# Side-chain changes in a nanobody designed against a YdhG-like protein

The target was a YdhG-like domain-containing protein from unclassified Candidatus Bathyarchaeota.

Target sequence, possibly a single domain: MKNSDTKKTTKPGSIDDYLATLPEDKRAALEKLRRIIRIAVPDATEVISYRIPAYKYHGKLLVGFAAFKDHCSFFVMSTNVMRAHAVKLKSYDVTKSGIHFPVNKPLPAALVKKLVKARIAENEENSTKR

Starting nanobody (VHH), numbered sequentially along the chain: QVQLVESGGGSVQAGGSLRLSCAASGKTFNIFEIGWFRQAPGKEREGVAALNIFFGMTYYADSVKGRFTVSLDNAKNTVYLQMNSLKPEDTALYYCAARLKNFDDDDDDDRYTYWGQGTQVTVSA

Predicted starting complex, target first:
Amino acid sequence: MKNSDTKKTTKPGSIDDYLATLPEDKRAALEKLRRIIRIAVPDATEVISYRIPAYKYHGKLLVGFAAFKDHCSFFVMSTNVMRAHAVKLKSYDVTKSGIHFPVNKPLPAALVKKLVKARIAENEENSTKR
Amino acid sequence: QVQLVESGGGSVQAGGSLRLSCAASGKTFNIFEIGWFRQAPGKEREGVAALNIFFGMTYYADSVKGRFTVSLDNAKNTVYLQMNSLKPEDTALYYCAARLKNFDDDDDDDRYTYWGQGTQVTVSA
């Protein structure tokens, strides 16, 4: 029995639509992160997935981001990638799914690029095993 | 394979409170989101609230925002729906449902795969 016709919240139609709903400080912080991701993987498709901005590459999700009341988050769609980088992430406010950051302390571009590329490498390794 | 069991329903006067529980068992490590839904007789089933466990995000229907709160007890694999300031219009059969993590999918984002049997909530005027 499926109940896919039930809507709990309005889903944004695009990352632009999502960002337009945000306060200026969070929008600006996430637009900087968006630009870093686009430079790191220019061929990825911007999508809304799980009601948040996300990036898909070769049919698989890589990373995403969202705003919260007191912070922004950069999400990595792999607990394995996050765990593999735990030492480098020791000074950051991390979860299984990503990194929290305040609007006035953006994540370094090098760190974001490294995590994006690690997720791509994981996806390519998994595809080769099949 | 996930099983969901709701509990905590009952009858209450308007203005009262109830807390529903959604206990998950089986292969729960893949549960990505738990949603609460309700259906009154003769009406379509509607989403009430959801907790995305992976991202730590919560969502509420406008009709319940400010009155209902969803929360998680990881140790018990149980999601709660705290319902305050209940109104007769909240009378319904309440279901929890689970959505599994799948980052290789095109995001079937409205599809919940596992459903509980439901628990009745009745609010008297």

All structures and outcomes described here were computed, and none was measured experimentally.

## 1. F32P, M57Q and F103Q

For F32P, M57Q and F103Q together, the predicted binding verdict was strongly unfavorable against the starting design, which served as the first reference. In that design, the binder's Phe32 (CDR1) rested on target Tyr50, and its Met57 (CDR2) lay against target Ile52, Ala66 and Phe68. Its Phe103 (CDR3) contacted target Tyr50, Leu61 and Met77 and shared a backbone hydrogen bond with Leu61.

The variant could not be placed reliably on the target. Losing hydrophobic side chains from every CDR at once was a plausible cause, although no single change could be blamed.

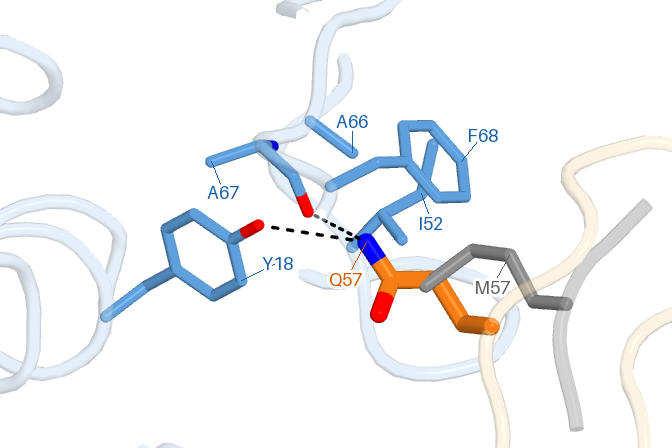
M57Q beside target Ile52, Ala66 and Phe68, with the old side chain in gray, the new one in orange and target residues in blue. These views use one predicted model apiece and draw its polar contacts as dashes; a bond that most other predictions lack is treated as absent in the text.

## 2. F54L

Versus the reference, the F54L variant was predicted to be the weaker binder. The binder's Phe54, in CDR2, had leaned on target Ser97 and hydrogen-bonded to it through its own backbone. With leucine, no dependable binding arrangement emerged. Leucine is hydrophobic and offers the same backbone groups, so the size or flat shape of the ring probably mattered.

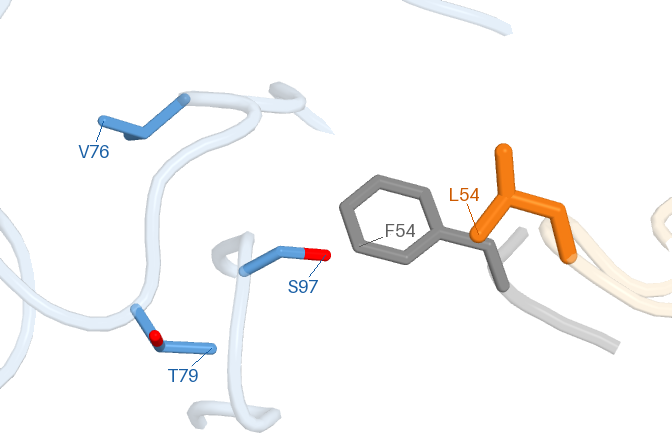
F54L near target Val76, Thr79 and Ser97.

## 3. F103Y

What F103Y produced in the model was weaker binding. The new tyrosine held no consistent contact, whereas phenylalanine had reached target Tyr50, Leu61 and Met77. The binder moved, losing the hydrogen bond from its Asn102 backbone to target Tyr50 and the salt bridge from its Asp106 to target Lys56, while its Asp105 came to rest on target Lys60.

Tyrosine differs from phenylalanine only by a hydroxyl, which suggested that this largely nonpolar site lacked either room or a polar partner for it.

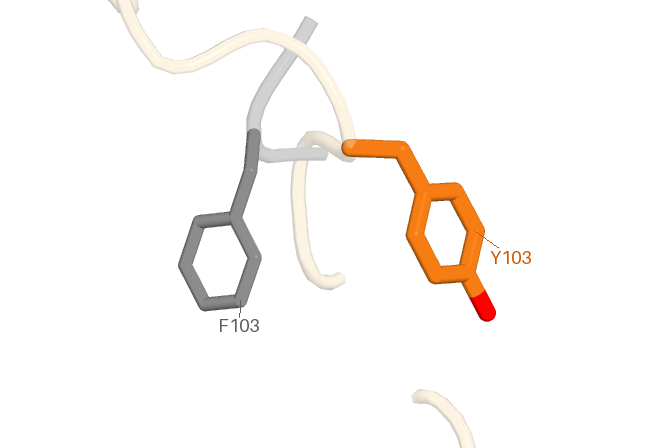
F103Y, with the old binder laid onto the new pose and no target residue close enough to be drawn.

## 4. F55V, M57F and R99L

When F55V, M57F and R99L were introduced, the computed verdict for binding was severe impairment. The binder's Phe55, in CDR2, had occupied a hydrophobic patch formed by target Tyr50, Ile52, Phe75 and Met77, next to the surface covered by binder Met57. Its Arg99, in CDR3, had lain on target Tyr50, close to the like charge of target Arg51.

No credible complex was obtained. Valine may have underfilled the patch, or a rigid ring at position 57 may have crowded it, but these effects could not be separated.

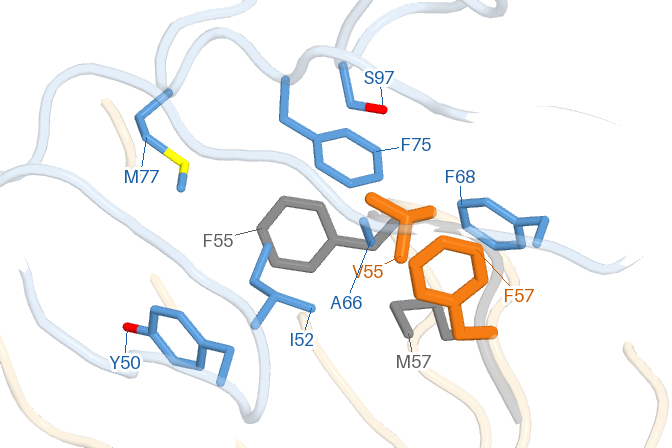
F55V and M57F, with the variant laid onto the earlier pose, near target Tyr50, Ile52, Phe68, Phe75 and Met77.

## 5. F54Y, F55I and R99Y

The variant carrying F54Y, F55I and R99Y behaved in prediction as a badly compromised binder. The changes affected the binder residues that had met target Ser97, the Phe75 patch and Tyr50, respectively, and the resulting placement was too uncertain to assign contacts. An added hydroxyl at position 54 and a branched side chain at 55 could each have disturbed the fit of CDR2, though neither was tested alone.

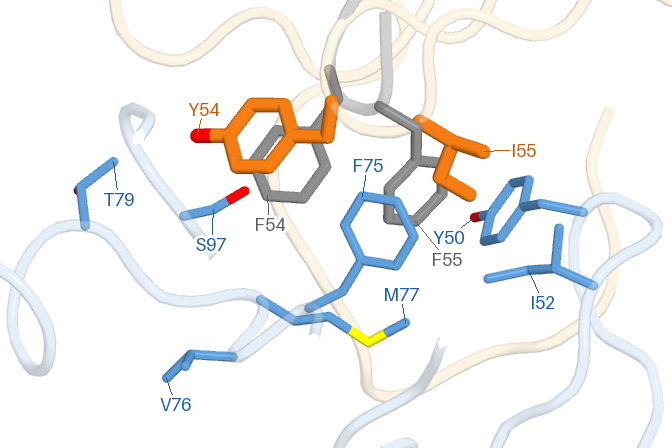
F55I and F54Y near target Tyr50, Ile52, Phe75, Met77 and Ser97.

## 6. F54D, D105G and Y112R

For F54D, D105G and Y112R, the modelled effect on binding was highly unfavorable, and no reliable complex formed. In CDR3, the binder's Asp105 had only grazed target Lys56, and its Tyr112 had made no lasting contact. Exchanging the ring against target Ser97 for a small, charged aspartate was therefore the likeliest cause, although the other changes may have altered the shape of CDR3.

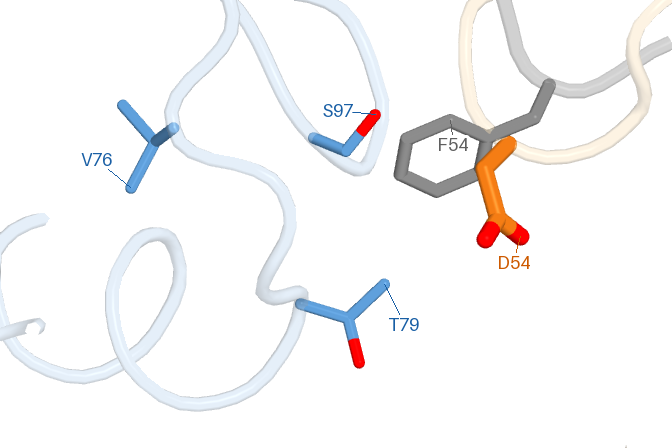
F54D beside target Val76, Thr79 and Ser97.

## 7. E33L

Compared with the reference, E33L was expected to give about an equally good binder. The binder's Glu33, in CDR1, had formed a salt bridge with target Arg51, and leucine offered no stable contact in its place. As the binder repositioned, its Phe103 lost both packing and backbone bonding with target Leu61, while its Asp104 paired with target Lys60. The original salt bridge thus appeared dispensable, perhaps because the new one compensated. The change was not kept.

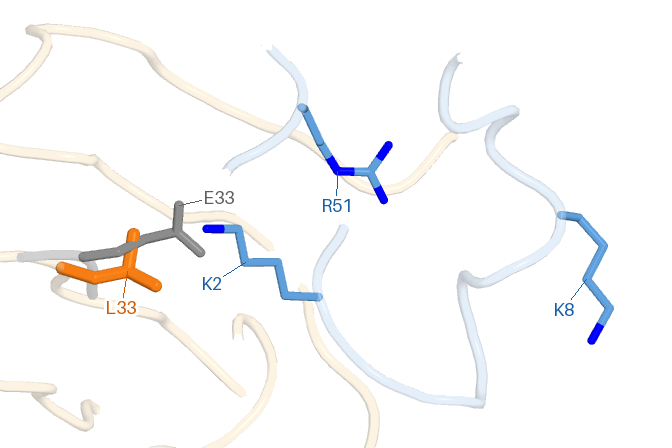
E33L with target Lys2, Lys8 and Arg51.

## 8. M57P

What M57P yielded was much weaker predicted binding. The binder's flexible methionine had stretched across target Ile52, Ala66 and Phe68, and the proline variant found no convincing position on the target. Proline has little reach, lacks a backbone NH and restricts the chain, so it may have distorted the CDR2 segment that also carries Phe54 and Phe55.

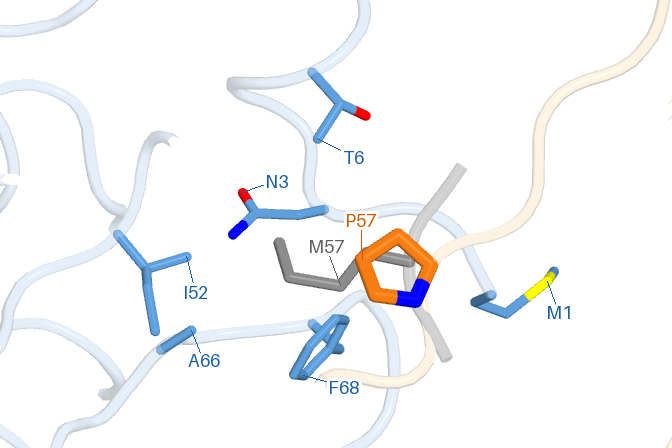
M57P near target Ile52, Ala66 and Phe68.

## 9. F55L

With F55L introduced, the predicted verdict for binding was essentially no change. Leucine retained the contact with target Phe75 but gave up those with Tyr50, Ile52 and Met77. In the adjusted complex, binder Tyr59 gained a hydrogen bond to the backbone of target Tyr50, and binder Phe103 lost its backbone bond with target Leu61. A sizeable nonpolar side chain that still reached Phe75 seemed sufficient here. The starting design remained the reference.

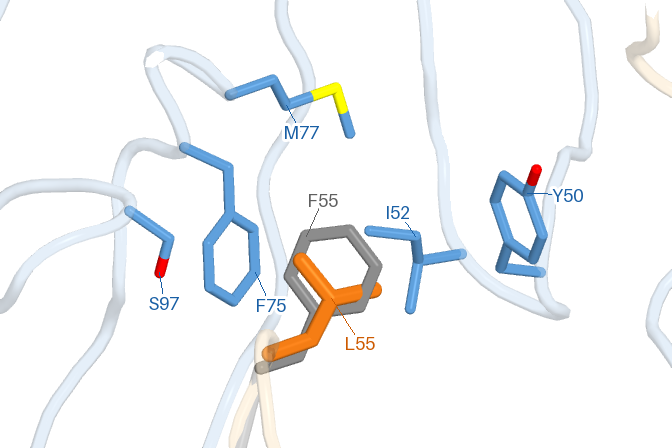
F55L among target Tyr50, Ile52, Phe75 and Met77.

## 10. G56Q

Variant G56Q behaved in the calculations as an improved binder. The binder's Gly56, in CDR2, had brushed target Phe68, and glutamine extended this light contact to target Thr95 and His100. The binder also shifted, breaking the salt bridge between its Asp106 and target Lys56.

Such faint contacts did not readily explain the gain, though replacing a flexible glycine may have steadied the loop. G56Q was carried forward as the new reference.

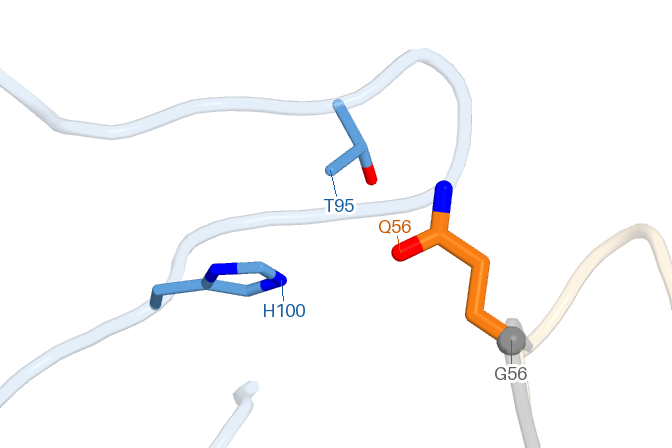
G56Q beside target Thr95 and His100.

## 11. N30S, F32G and D110E

Taking N30S, F32G and D110E together, the computed binding verdict was unfavorable. Binder position 30, in CDR1, stayed clear of the target, while glycine at 32 removed the ring that had covered target Tyr50. In CDR3, binder Asp110 had no persistent contact in this reference, but the longer glutamate formed a salt bridge with target Lys7 as the complex rearranged. The new charge pair may have been worth less than the lost aromatic packing, although neither was isolated.

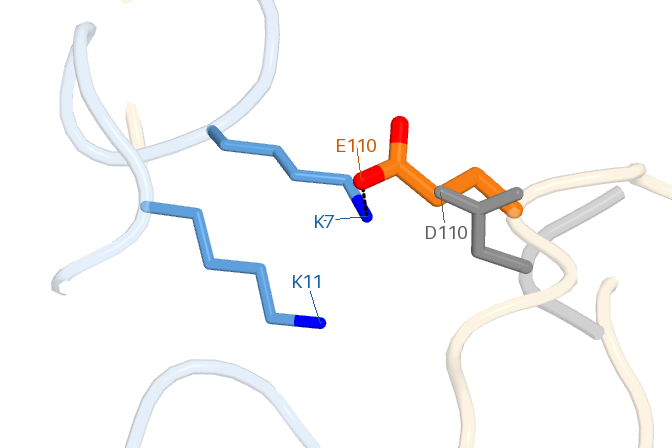
D110E near target Lys7 and Lys11, with the old binder laid onto the new pose.

## 12. M57L

Against the reference, the M57L variant was modelled as a comparable binder. The shorter leucine held target Phe68 but released Ile52 and Ala66, and an accompanying movement let binder Asp108 form a salt bridge with target Lys11. Unlike proline, leucine preserves an ordinary backbone and a projecting hydrophobic group, which may have been all this position required. The reference was unchanged.

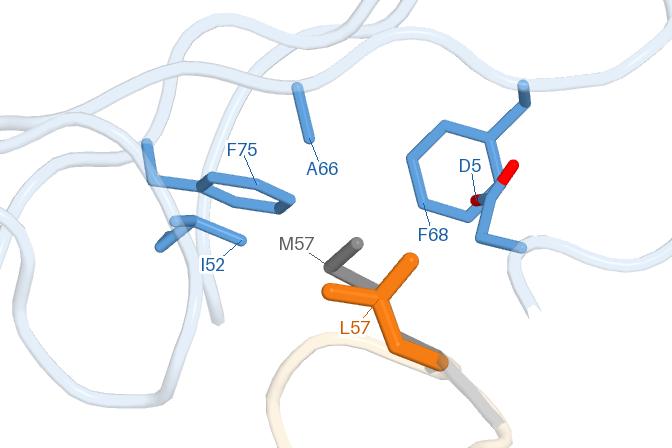
M57L next to target Ile52, Ala66 and Phe68.

## 13. F54M

The predicted result of F54M was far weaker binding. In this reference, the binder's Phe54 lay against target Thr79 and Ser97, with a backbone hydrogen bond to the latter. Methionine kept only the packing against Ser97, and the displaced binder also lost the contact between its Phe103 and target Met77. Together with F54L, this suggested that hydrophobicity alone was insufficient and that the rigid ring helped seat the whole binder.

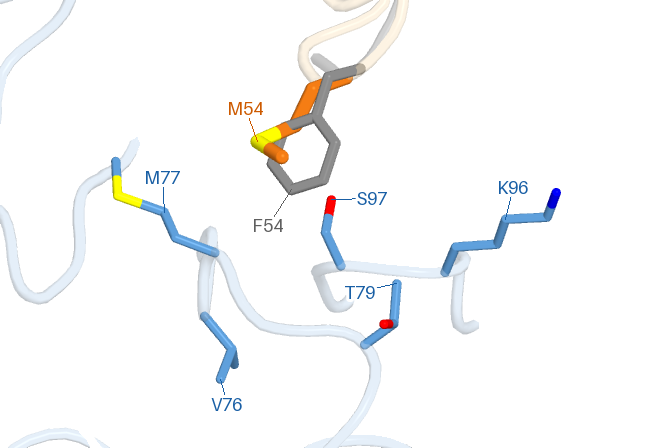
F54M near target Met77, Thr79 and Ser97.

## 14. F55L, R99Y and D104N

Once F55L, R99Y and D104N were introduced, the expected verdict for binding was impairment. In the altered complex, binder Leu55 reached target Tyr50 and Phe75 but not Ile52 or Met77. Binder Tyr99 merely skimmed target Tyr50, as arginine had in this reference. In CDR3, binder Asp104 had made a backbone hydrogen bond to target Lys60 and a salt bridge with target Arg119, and the neutral asparagine retained neither.

Because F55L had been tolerated in the starting design, the lost charge was a reasonable suspect, though an unproven one.

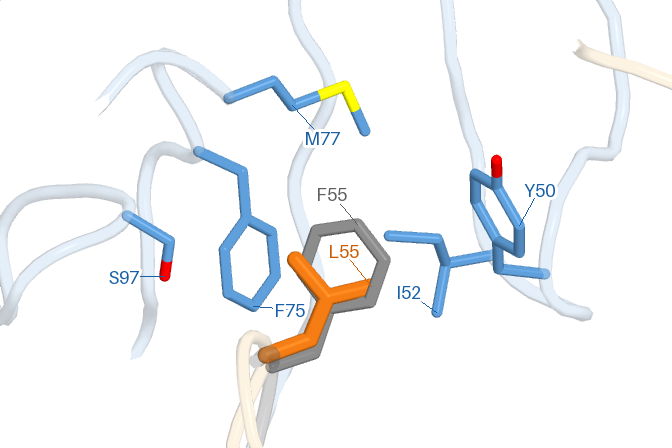
F55L with target Tyr50, Ile52, Phe75 and Met77.

## 15. F55Y, R99I and Y112P

The variant combining F55Y, R99I and Y112P behaved in prediction as a binder roughly equivalent to the reference. Binder Tyr55 stayed on target Ile52, Phe75 and Met77 but left Tyr50. After a shift, that target ring was instead contacted by the binder's Ile99 and Lys101, while binder position 112 remained uninvolved. The packing around Tyr50 seemed to have been redistributed, so position 55 could accept a hydroxyl in this setting. The changes were not retained.

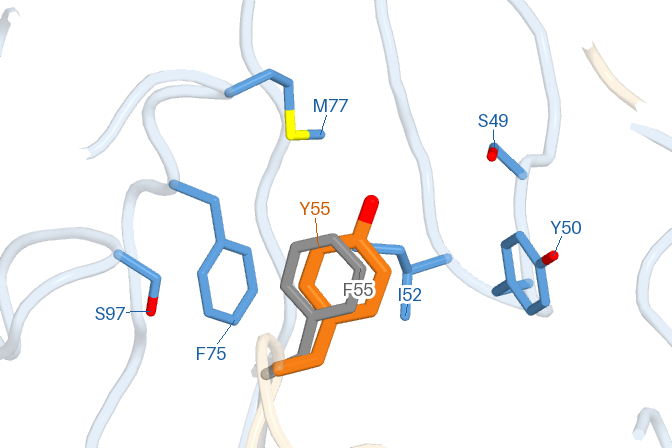
F55Y beside target Tyr50, Ile52, Phe75 and Met77.

## 16. F54S, D110S and Y112R

For F54S, D110S and Y112R, the predicted binding verdict was markedly unfavorable, with no trustworthy placement of the binder. Neither its Asp110 nor its Tyr112 had consistently engaged the target, whereas its Phe54 had spanned target Thr79 and Ser97. A small, polar serine could hardly cover that surface. This agreed with the single changes at position 54, although a contribution from CDR3 could not be excluded.

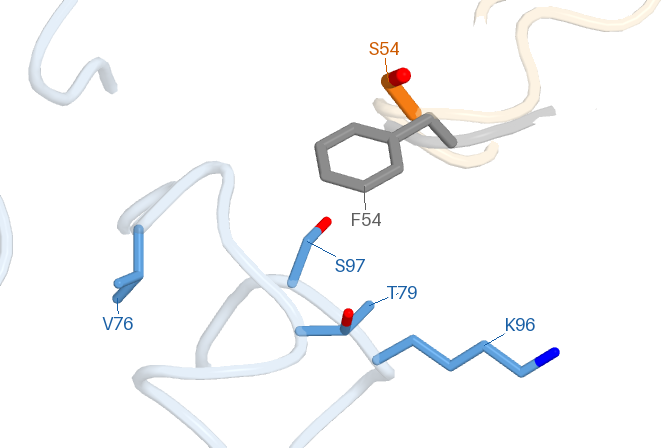
F54S near target Val76, Thr79 and Ser97.

## 17. M57L, R99L and D107S

Relative to the reference, the variant with M57L, R99L and D107S was predicted to be the stronger binder. Binder Leu57 again contacted target Phe68 without Ile52 or Ala66, and neither Leu99 nor Ser107, both in CDR3, made a sustained contact. The binder resettled with its Lys101 and Asp110 against target Tyr50, the aspartate also forming a hydrogen bond.

M57L alone had been neutral, so the gain presumably required at least one CDR3 change. Removing a positive charge may have suited this lysine- and arginine-rich surface, but other variants lacking binder Arg99 had not improved. All three changes entered the new reference.

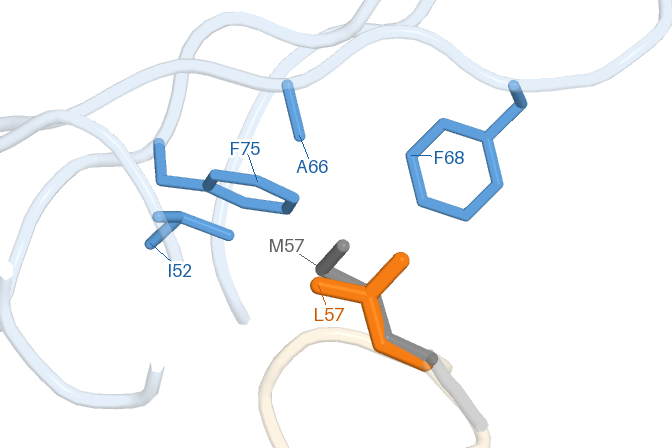
M57L near target Ile52, Ala66, Phe68 and Phe75.

## 18. F29S, D110G and R111K

What F29S, D110G and R111K produced was tighter predicted binding. Binder positions 29 (CDR1) and 111 (CDR3) had no regular target contact before or after. Binder Gly110 gave up the aspartate's interactions with target Tyr50 and only lightly touched target Lys7.

In the rearranged complex, the binder's Phe55 and Lys101 left target Tyr50, and its Tyr59 lost a hydrogen bond to that residue's backbone. In exchange, binder Phe54 regained target Thr79, and the backbones of binder Asn102 and Phe103 bonded to target Tyr50 and Leu61, respectively. Glycine may have freed CDR3 to fit more closely, but the credit belonged to the set, which was retained.

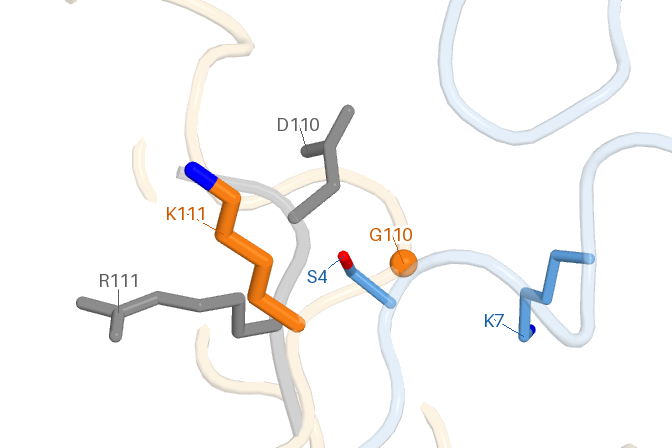
D110G and R111K near target Ser4 and Lys7, with the old binder laid onto the new pose.

## The resulting design and the target's preferences

The best design carried F29S, G56Q, M57L, R99L, D107S, D110G and R111K. It was predicted to bind far better than the starting nanobody, with a confidently modelled interface.

Final sequence: QVQLVESGGGSVQAGGSLRLSCAASGKTSNIFEIGWFRQAPGKEREGVAALNIFFQLTYYADSVKGRFTVSLDNAKNTVYLQMNSLKPEDTALYYCAALLKNFDDDSDDGKYTYWGQGTQVTVSA

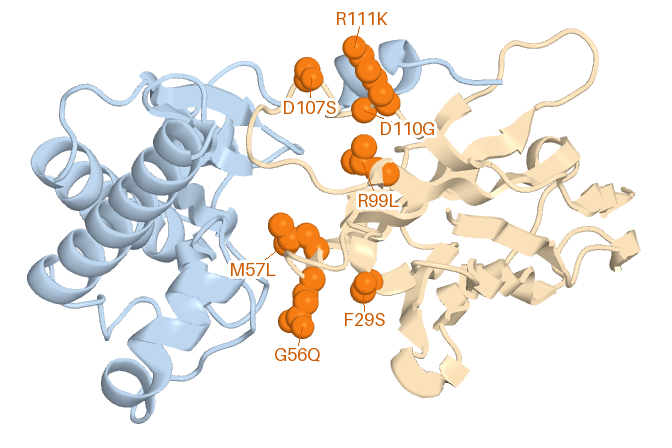
The final complex, with the target in pale blue, the binder in pale orange and side chains that differ from the start as orange spheres.

The predictions favored a hydrophobic core built on CDR2 and CDR3. The clearest preference was for phenylalanine at binder position 54, against target Thr79 and Ser97, since every variant replacing it fared worse. Phenylalanine was also preferred to tyrosine at binder position 103, beside target Met77 and Leu61. Binder position 55 accepted leucine or, in combination, tyrosine against target Phe75. Methionine or leucine served at 57 against target Phe68, and glutamine outperformed glycine at 56.

Around this core, the final model enclosed target Tyr50 with the binder's Phe32, Leu99, Asn102 and Asp109. Binder Glu33, Asp106 and Asp109 paired with target Arg51, Lys56 and Lys11, respectively, although individual salt bridges appeared exchangeable. The framework added contacts from binder Arg45 and Trp115 to the target's N-terminus.

The predictions argued against replacing the binder's Phe54, adding a hydroxyl at 103 or placing proline at 57. More tentatively, because these changes occurred only in combinations, they disfavored removing the ring at 32, using valine or isoleucine at 55, placing glutamine or phenylalanine at 57, and neutralizing Asp104. The favorable changes lay mostly beside the aromatic anchors and left those side chains intact.